The target is the FZ domain of mouse carboxypeptidase Z.

Target sequence: THSATCVDLHLRTCADAAYNHTSFPTPLEHRSWEAVESSPEYMLLGVIHFLLEGQCNPDLRLLGCSVLAPRCEGGHTQRPCRHVCEGLREACQPAFDAIDMAWPYFLDCAQYFAPEEEGCYDP

Starting nanobody, numbered sequentially along its chain: EVQLVESGGGLVQPGGSLTLSCAASGFTLRFHTLAWYRQAPGKKRELVAYIFIDGKTGYMKSVKGRFTISRDNAKNSVYLQMNSLRAEDTAVYYCAALDGRGDEYYWGQGTLVTVSS

This is the structural model for those sequences.
Amino acid sequence: THSATCVDLHLRTCADAAYNHTSFPTPLEHRSWEAVESSPEYMLLGVIHFLLEGQCNPDLRLLGCSVLAPRCEGGHTQRPCRHVCEGLREACQPAFDAIDMAWPYFLDCAQYFAPEEEGCYDP
Amino acid sequence: EVQLVESGGGLVQPGGSLTLSCAASGFTLRFHTLAWYRQAPGKKRELVAYIFIDGKTGYMKSVKGRFTISRDNAKNSVYLQMNSLRAEDTAVYYCAALDGRGDEYYWGQGTLVTVSS
Repeated sequence: THSATCVDLHLRTCADAAYNHTSFPTPLEHRSWEAVESSPEYMLLGVIHFLLEGQCNPDLRLLGCSVLAPRCEGGHTQRPCRHVCEGLREACQPAFDAIDMAWPYFLDCAQYFAPEEEGCYDP
Repeated sequence: EVQLVESGGGLVQPGGSLTLSCAASGFTLRFHTLAWYRQAPGKKRELVAYIFIDGKTGYMKSVKGRFTISRDNAKNSVYLQMNSLRAEDTAVYYCAALDGRGDEYYWGQGTLVTVSS
């Protein structure tokens, strides 16, 4: 059992997320907005947007937001359902293949996204 | 003033080679992801090649094996060596730089490469 302290979401790249609160530490163990904004994961999300020229966005960016600023409601964090990640990966794979780029390590669907039986949301 | 300036474009025969250069002024490229893009008449701009801060590179499939991106941080420049050129490589080529936080990027004005007999 763990409970989380939900705080206001202040990450500009995630301002259009469907939720307004997040929690620290993130699944990547960031403990502040400064840590998130200086992280290799945050940088990689920006690089991907740059190189893909907006292909797969905003869905890909928002998927990244769910890890960098996880949804927090009622003292608990929530993760998108794994099939959301898998569907997006499948849809975006041709764009990644076209530029010889691997799916981002911090968006591994098995590691960072929840199966339905464990409680998850479908955006 | 922050600028990226491409050079080295021109007319070349199919099968030929050309080296594009891009020099930065007003900022240093050491901590940027760098890329070359191209845009042929009537088509969308497309990524050609990229090089990360740590030197890892990637290429679009149609140029892999023929084009090589490189960076020279001491000369504040990025290069694209283009070999075995084909007519479909004809385009305006742009260099681009993404800052180290991944938040902002800069574009050059472009240099024309024409591959024609």

All structures here, and all judgements of whether an edit strengthens, weakens or preserves binding, are computed rather than measured.

Problem: What do T33A in CDR1 and L98M in CDR3 do to the starting nanobody?

Solution: Predicted affinity hardly moves. Thr33 and Leu98 both rest against Val47 on a target helix. The longer Met98 covers target Gly46, Val47 and Phe50, while Ala33 only grazes Phe50 and binder Tyr50 loses its hydrogen bonds. Gains and losses may cancel, and the start remains the best design so far.

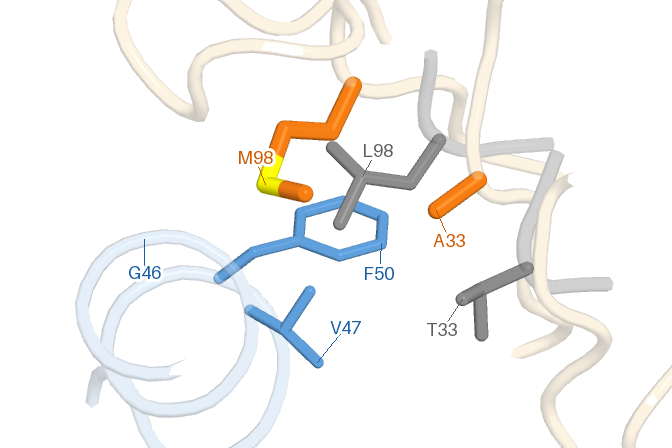
L98M and T33A beside target Gly46, Val47 and Phe50, with old side chains gray, new ones orange and target residues blue. Dashes in these pictures mark polar contacts in a single prediction; some don't hold up in repeat predictions, and the text doesn't count them.

Problem: What if CDR3 takes G102Y, D103I and Y105M?

Solution: Predicted affinity is about the same, so the edits are dropped. Ile103 trades aspartate's hydrogen bond to target Tyr42 for packing around Tyr42, Leu45 and His49. Met105 keeps contact with target Phe50, and Tyr102 reaches target Arg12. However, the binder shifts and its Leu47 leaves target Ile99, perhaps offsetting the added packing.

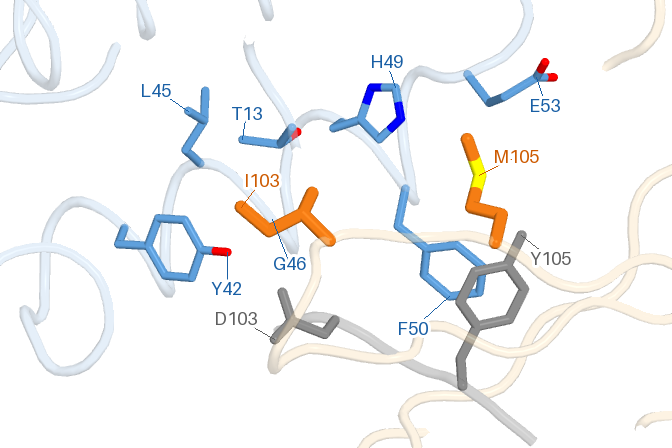
D103I and Y105M with target Tyr42, Leu45, His49 and Phe50.

Problem: How does a mutant with G58A, L98S and R101F fare?

Solution: Predicted affinity decreases sharply. The edits remove the leucine lying on target Val47 and the arginine paired with target Glu37, and add a methyl group near target Ile99. The mutant cannot be placed reliably, so contacts cannot single out a cause.

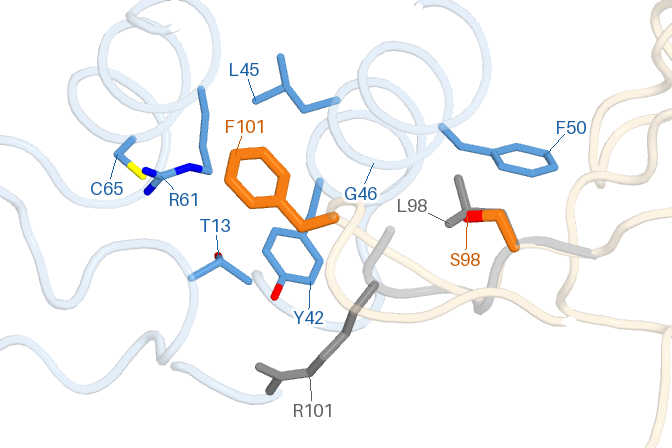
R101F and L98S near target Tyr42, Leu45 and Phe50, with the old binder laid onto the new pose.

Problem: What follows from G58R in CDR2 with G102S in CDR3?

Solution: There is little change in predicted affinity, and neither edit is kept. Where glycine only brushes the target, Arg58 forms a salt bridge with its loop residue Asp100. Ser102 finds no lasting partner. Binder Tyr50 loses its hydrogen bond to that same aspartate, so the new charge pair may merely replace an existing interaction.

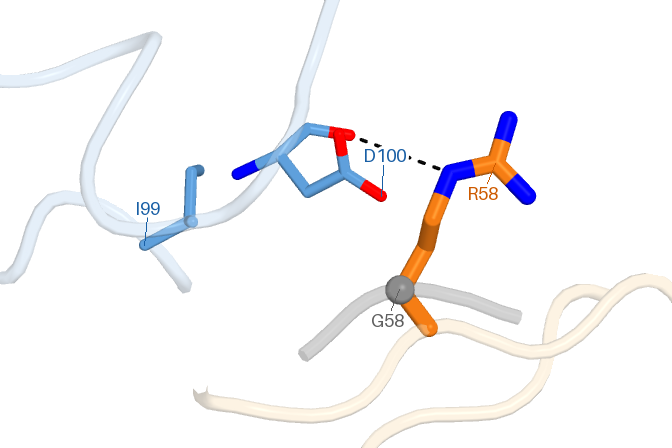
G58R beside target Ile99 and Asp100.

Problem: Where do Y50V, Y59R, A96H and Y105I lead?

Solution: They bring a large decrease in predicted affinity, with no dependable bound structure. Binder Tyr50 ordinarily lies against target Leu51, Ile99 and Met101 and hydrogen-bonds to the nearby backbone. Valine lacks both its reach and its hydroxyl, a plausible cause, although the Tyr105 ring on target Phe50 disappears too.

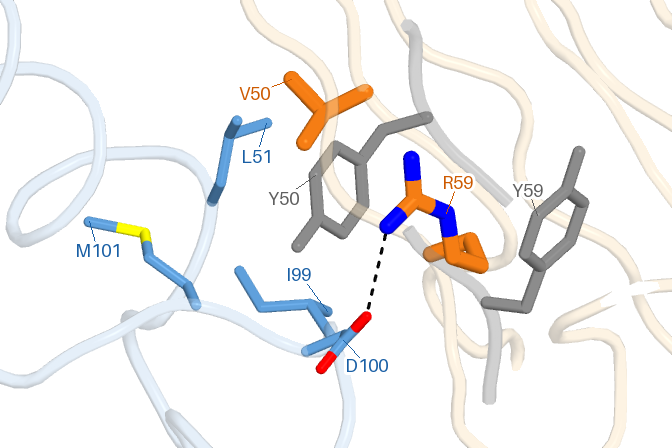
Y50V and Y59R with target Leu51, Ile99, Asp100 and Met101.

Problem: What is the effect of Y59H, A97I and L98S?

Solution: Predicted affinity holds roughly level, and the start stays in place. Position 98 moves its contact from target Val47 to Phe50, while His59 and Ile97 only skim the surface. The salt bridge from binder Arg101 to target Glu37 is lost, suggesting that it is dispensable.

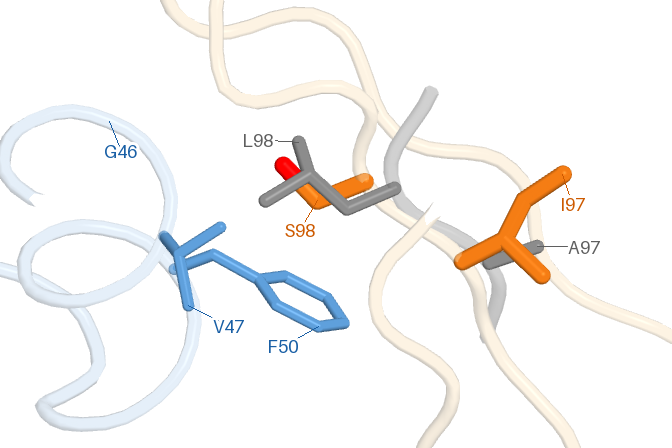
L98S and A97I beside target Gly46, Val47 and Phe50.

Problem: How does the nanobody respond to L98V, R101Y and E104Y?

Solution: Predicted affinity increases, making this the best design so far. Val98 touches target Phe50 as well as Val47. Tyr101 gives up the salt bridge to target Glu37 and settles against Thr13, Tyr42, Leu45, Gly46, His49 and Arg61. Tyr104 makes no stable contact, but neighbouring Asp103 now pairs with target Arg12. Broader packing may help, though no edit is tested alone.

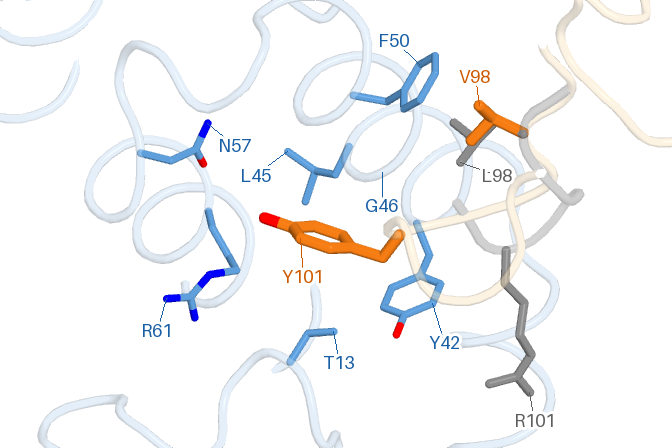
R101Y and L98V near target Tyr42, Leu45, Phe50 and Arg61, with the old binder laid onto the new pose.

Problem: Building on that mutant, what do H32Y, V98S, Y101R and Y104D do?

Solution: Predicted affinity increases again, and all four edits carry forward. Ser98 retains only target Phe50, and Arg101 exchanges the tyrosine's broad packing for a hydrogen bond to the backbone of target Glu37. Neither Tyr32 nor Asp104 engages the target steadily. Binder Ala35 and Tyr37 gain interactions with target Phe50, but the contacts do not clearly explain the improvement.

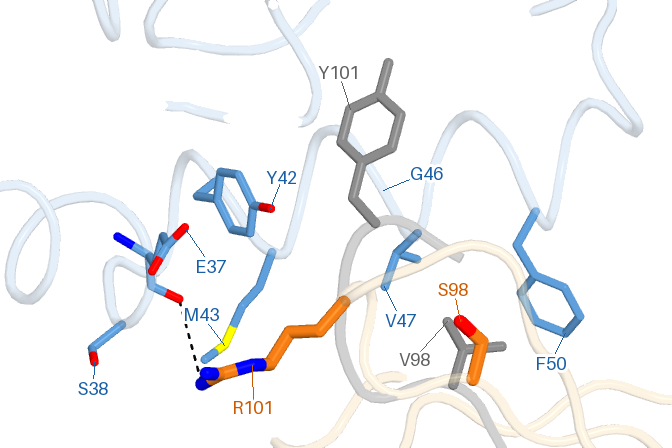
Y101R and V98S with target Glu37, Tyr42, Val47 and Phe50.

Problem: What happens with F52V, Y59W and G100W?

Solution: Predicted affinity decreases steeply. Binder Phe52 spans a hydrophobic patch of target Leu44, Val47, Leu51 and Met101, of which valine reaches only Val47. Trp100 meets target Glu37 and Ser38, Trp59 stays peripheral, and the binder shifts. Both lost coverage and new bulk where glycine lay beside the helix could contribute.

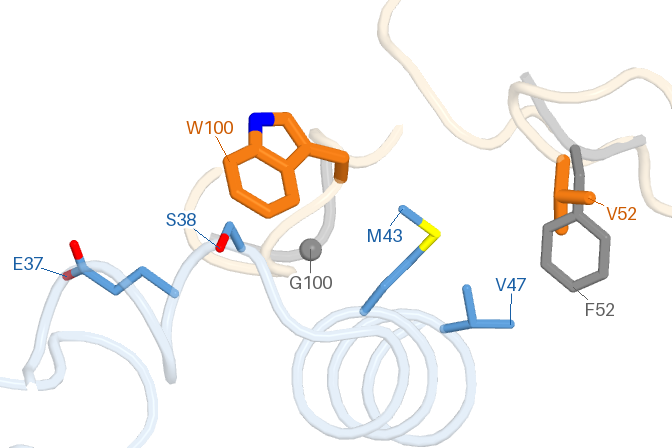
F52V and G100W near target Glu37, Ser38, Met43 and Val47, with the old binder laid onto the new pose.

Problem: What comes of putting two rings into CDR3 with A96H and S98Y?

Solution: An increase in predicted affinity makes this the best design so far. His96 lies against target Phe50, as alanine does, while Tyr98 spans both Val47 and Phe50, beyond serine's reach. Binder Tyr59 gains a backbone hydrogen bond to target Asp100, although binder Ala35 and Tyr37 release Phe50. The rings plausibly suit this hydrophobic helix face, but the credit belongs to the pair.

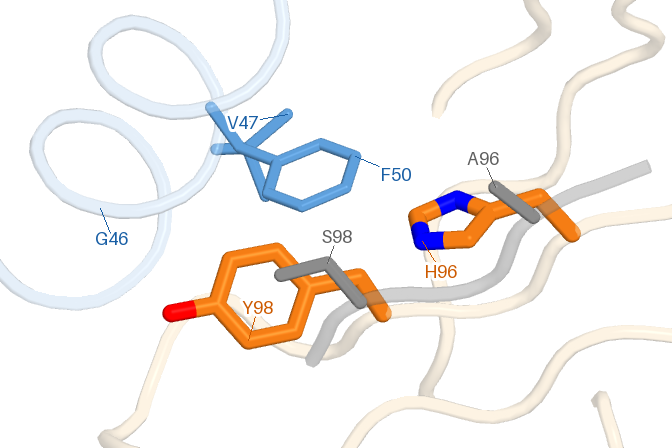
S98Y and A96H beside target Gly46, Val47 and Phe50.

Problem: Do Y59L and R101I alter the picture?

Solution: Predicted affinity is essentially unchanged, and the edits are set aside. Leu59 preserves the hydrogen bond to target Asp100, which uses the binder's backbone and so needs no tyrosine. Ile101 rests on target Tyr42 and Met43 just as arginine does, suggesting that a positive charge is unnecessary here.

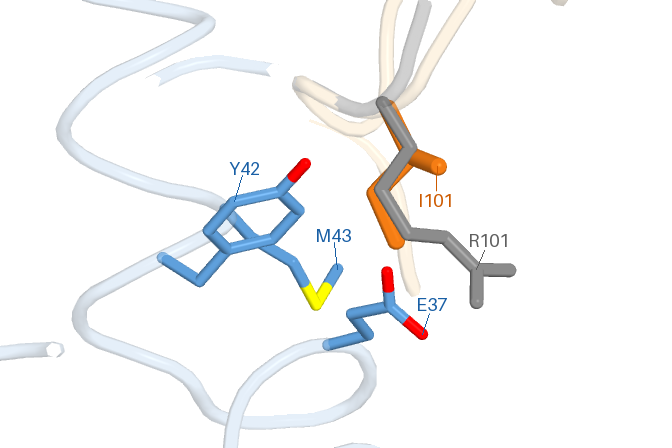
R101I with target Glu37, Tyr42 and Met43.

Problem: How do T33W and H96N play out?

Solution: The mutant shows a large decrease in predicted affinity. Trp33 extends beyond threonine's contact with target Val47 to Phe50 and Leu51, but Asn96 scarcely reaches Phe50, and binder Tyr50 loses Leu51. The tryptophan may displace useful packing, or the histidine ring may be missed.

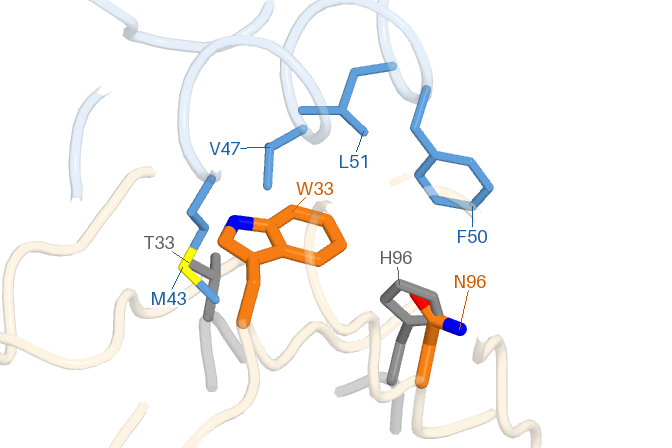
T33W and H96N beside target Met43, Val47, Phe50 and Leu51.

Problem: What about Y50R, G58N, Y59N and Y98L together?

Solution: Predicted affinity decreases greatly, and no trustworthy binding arrangement emerges. The binder gives up the Tyr50 ring on target Leu51 and Met101 and the Tyr98 ring on Val47 and Phe50. A charged arginine probably suits that hydrophobic surface poorly, though the other edits cloud the attribution.

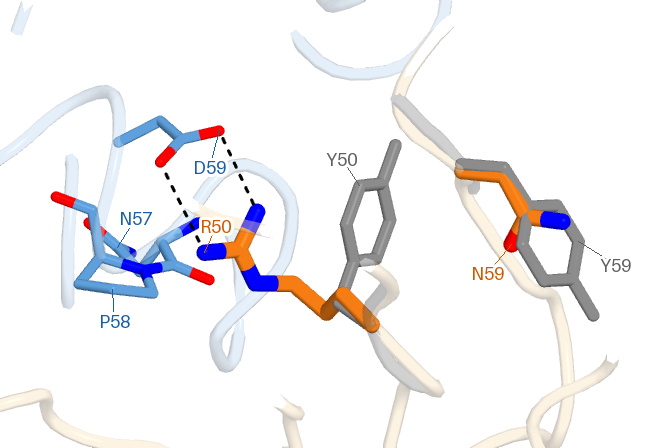
Y50R and Y59N near target Asn57, Pro58 and Asp59, with the old binder laid onto the new pose.

Problem: What should we expect from G58A, Y98A, G100A and R101Y?

Solution: Here too predicted affinity decreases heavily, leaving the binder's placement uncertain. Alanine is too short to replace Tyr98 across target Val47 and Phe50, and a methyl group at binder position 100 might crowd the helix. Without reliable contacts, both explanations are tentative.

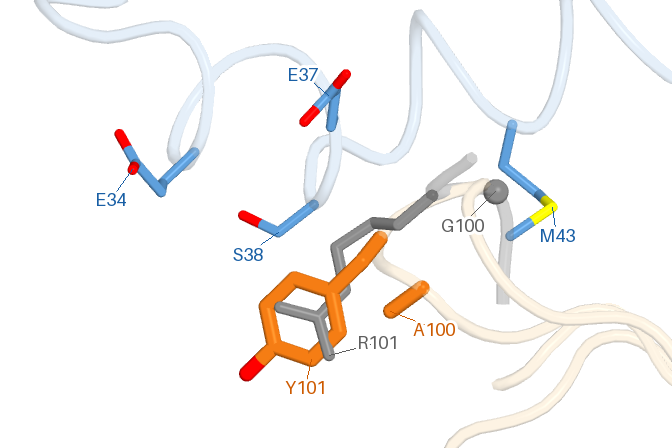
R101Y and G100A near target Glu34, Glu37, Ser38 and Met43, with the old binder laid onto the new pose.

Problem: What results from combining H96A with Y98D?

Solution: A marked decrease in predicted affinity follows. Both new residues still touch target Phe50, but position 98 loses Val47, and binder Tyr59 loses its hydrogen bond to target Asp100. Aspartate is costly to strip of water, so it may fit this nonpolar face badly, although the removal of His96 could also matter.

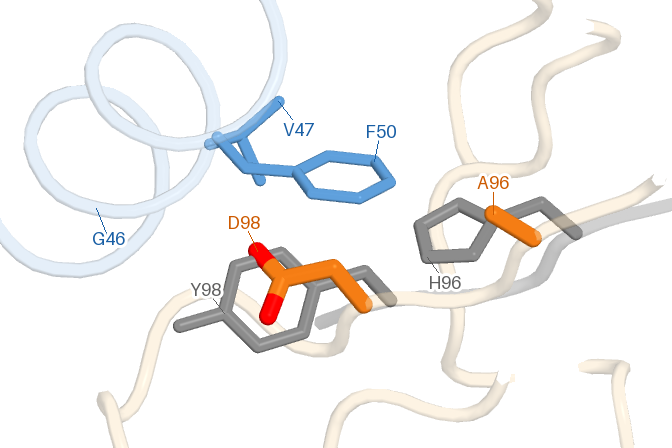
Y98D and H96A beside target Gly46, Val47 and Phe50.

Problem: How does the mutant carrying Y59N and D99L compare?

Solution: Predicted affinity stays about where it is, and the best design so far stands. Asn59 maintains the backbone hydrogen bond to target Asp100. Leu99 sits against target Met43, which aspartate only grazes, yet this added hydrophobic contact brings no evident benefit.

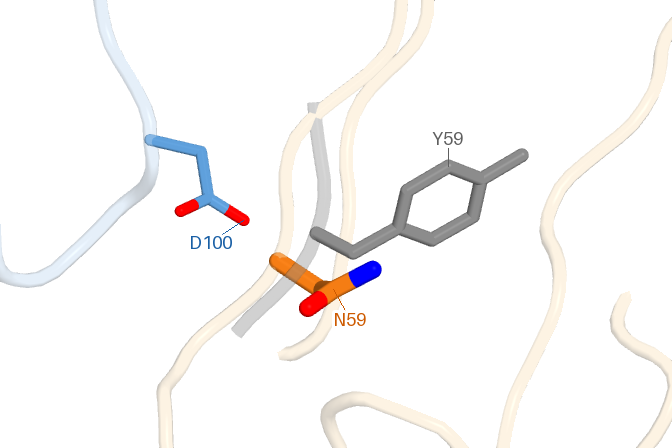
Y59N beside target Asp100.

Problem: What do T33D, Y59K and R101H bring?

Solution: Predicted affinity decreases substantially, and the binder repositions. Asp33 meets target Phe50 instead of Val47, Lys59 lacks the bond to target Asp100, and His101 only brushes target Tyr42. Binder Tyr50 also loses its hydrogen bonds and its contact with target Met101. A charge introduced beside the hydrophobic helix may drive the rearrangement.

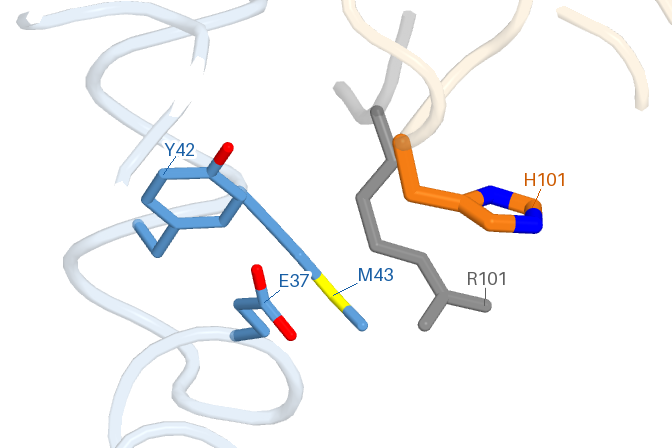
R101H with target Glu37, Tyr42 and Met43.

Problem: What if CDR3 is given larger side chains through Y98W and G100M?

Solution: The decrease in predicted affinity is large, and the modelled complex is unreliable. Tyr98 already covers target Val47 and Phe50, while Gly100 lies just off target Tyr42, Met43, Gly46 and Val47. There may be too little room for one or both replacements.

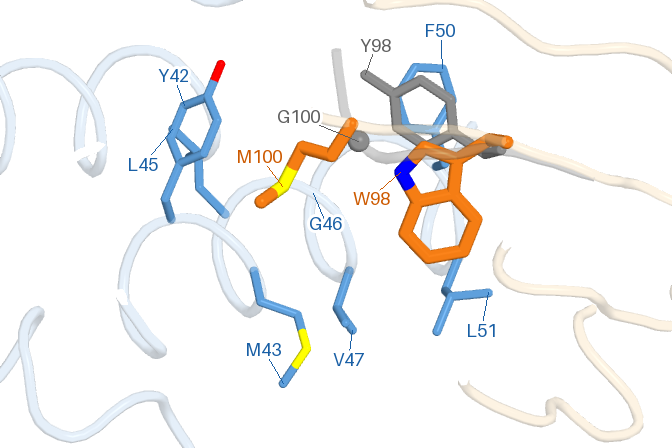
Y98W and G100M near target Tyr42, Met43, Val47 and Phe50, with the old binder laid onto the new pose.

Problem: Where do H96A, G100A and R101Y leave the design?

Solution: Predicted affinity decreases strongly. Ala96 still meets target Phe50 and Ala100 now presses on target Met43, while Tyr101 keeps Met43 but loses Tyr42. Binder Thr33 and Phe52 come away from target Val47 and Leu44, respectively. Even a methyl group at position 100 may disturb the fit, though its effect is not isolated.

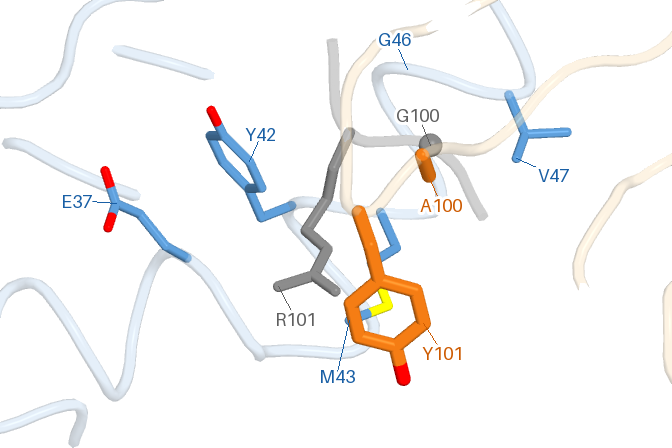
R101Y and G100A with target Glu37, Tyr42, Met43 and Val47.

The best design overall is the mutant that introduces A96H and S98Y. Relative to the start it carries H32Y, A96H, L98Y and E104D, and its predicted affinity is far higher.

Final sequence: EVQLVESGGGLVQPGGSLTLSCAASGFTLRFYTLAWYRQAPGKKRELVAYIFIDGKTGYMKSVKGRFTISRDNAKNSVYLQMNSLRAEDTAVYYCHAYDGRGDDYYWGQGTLVTVSS

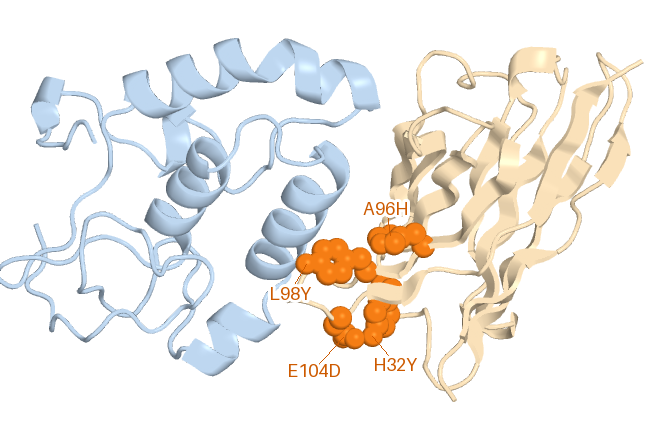
The whole final complex, with the target pale blue, the binder pale orange and side chains that differ from the start as orange spheres.

The predictions favor a binder that covers the target's hydrophobic helix face around Val47, Phe50 and Leu51 with rings. Binder His96 and Tyr98 do best as a pair, supported by Trp107 on target Phe50, Phe52 on target Leu44 and Leu47 on target Leu51 and Ile99. At binder position 50 they favor tyrosine, which combines packing on target Leu51 and Met101 with hydrogen bonds to the backbone of Ile99 and Asp100.

Target Asp100 also takes a salt bridge from binder Lys64 and a backbone hydrogen bond from position 59, where tyrosine, leucine and asparagine all serve. Binder position 101 accepts arginine or isoleucine against target Tyr42 and Met43.

The predictions also favor a small, uncharged residue at binder position 33 and glycine at 100. Every mutant that replaces Gly100, Tyr50 or Phe52 fares far worse, as do those with aspartate at 33 or 98 or tryptophan at either. These edits always come with others, so individual blame is uncertain, but they are the ones to avoid.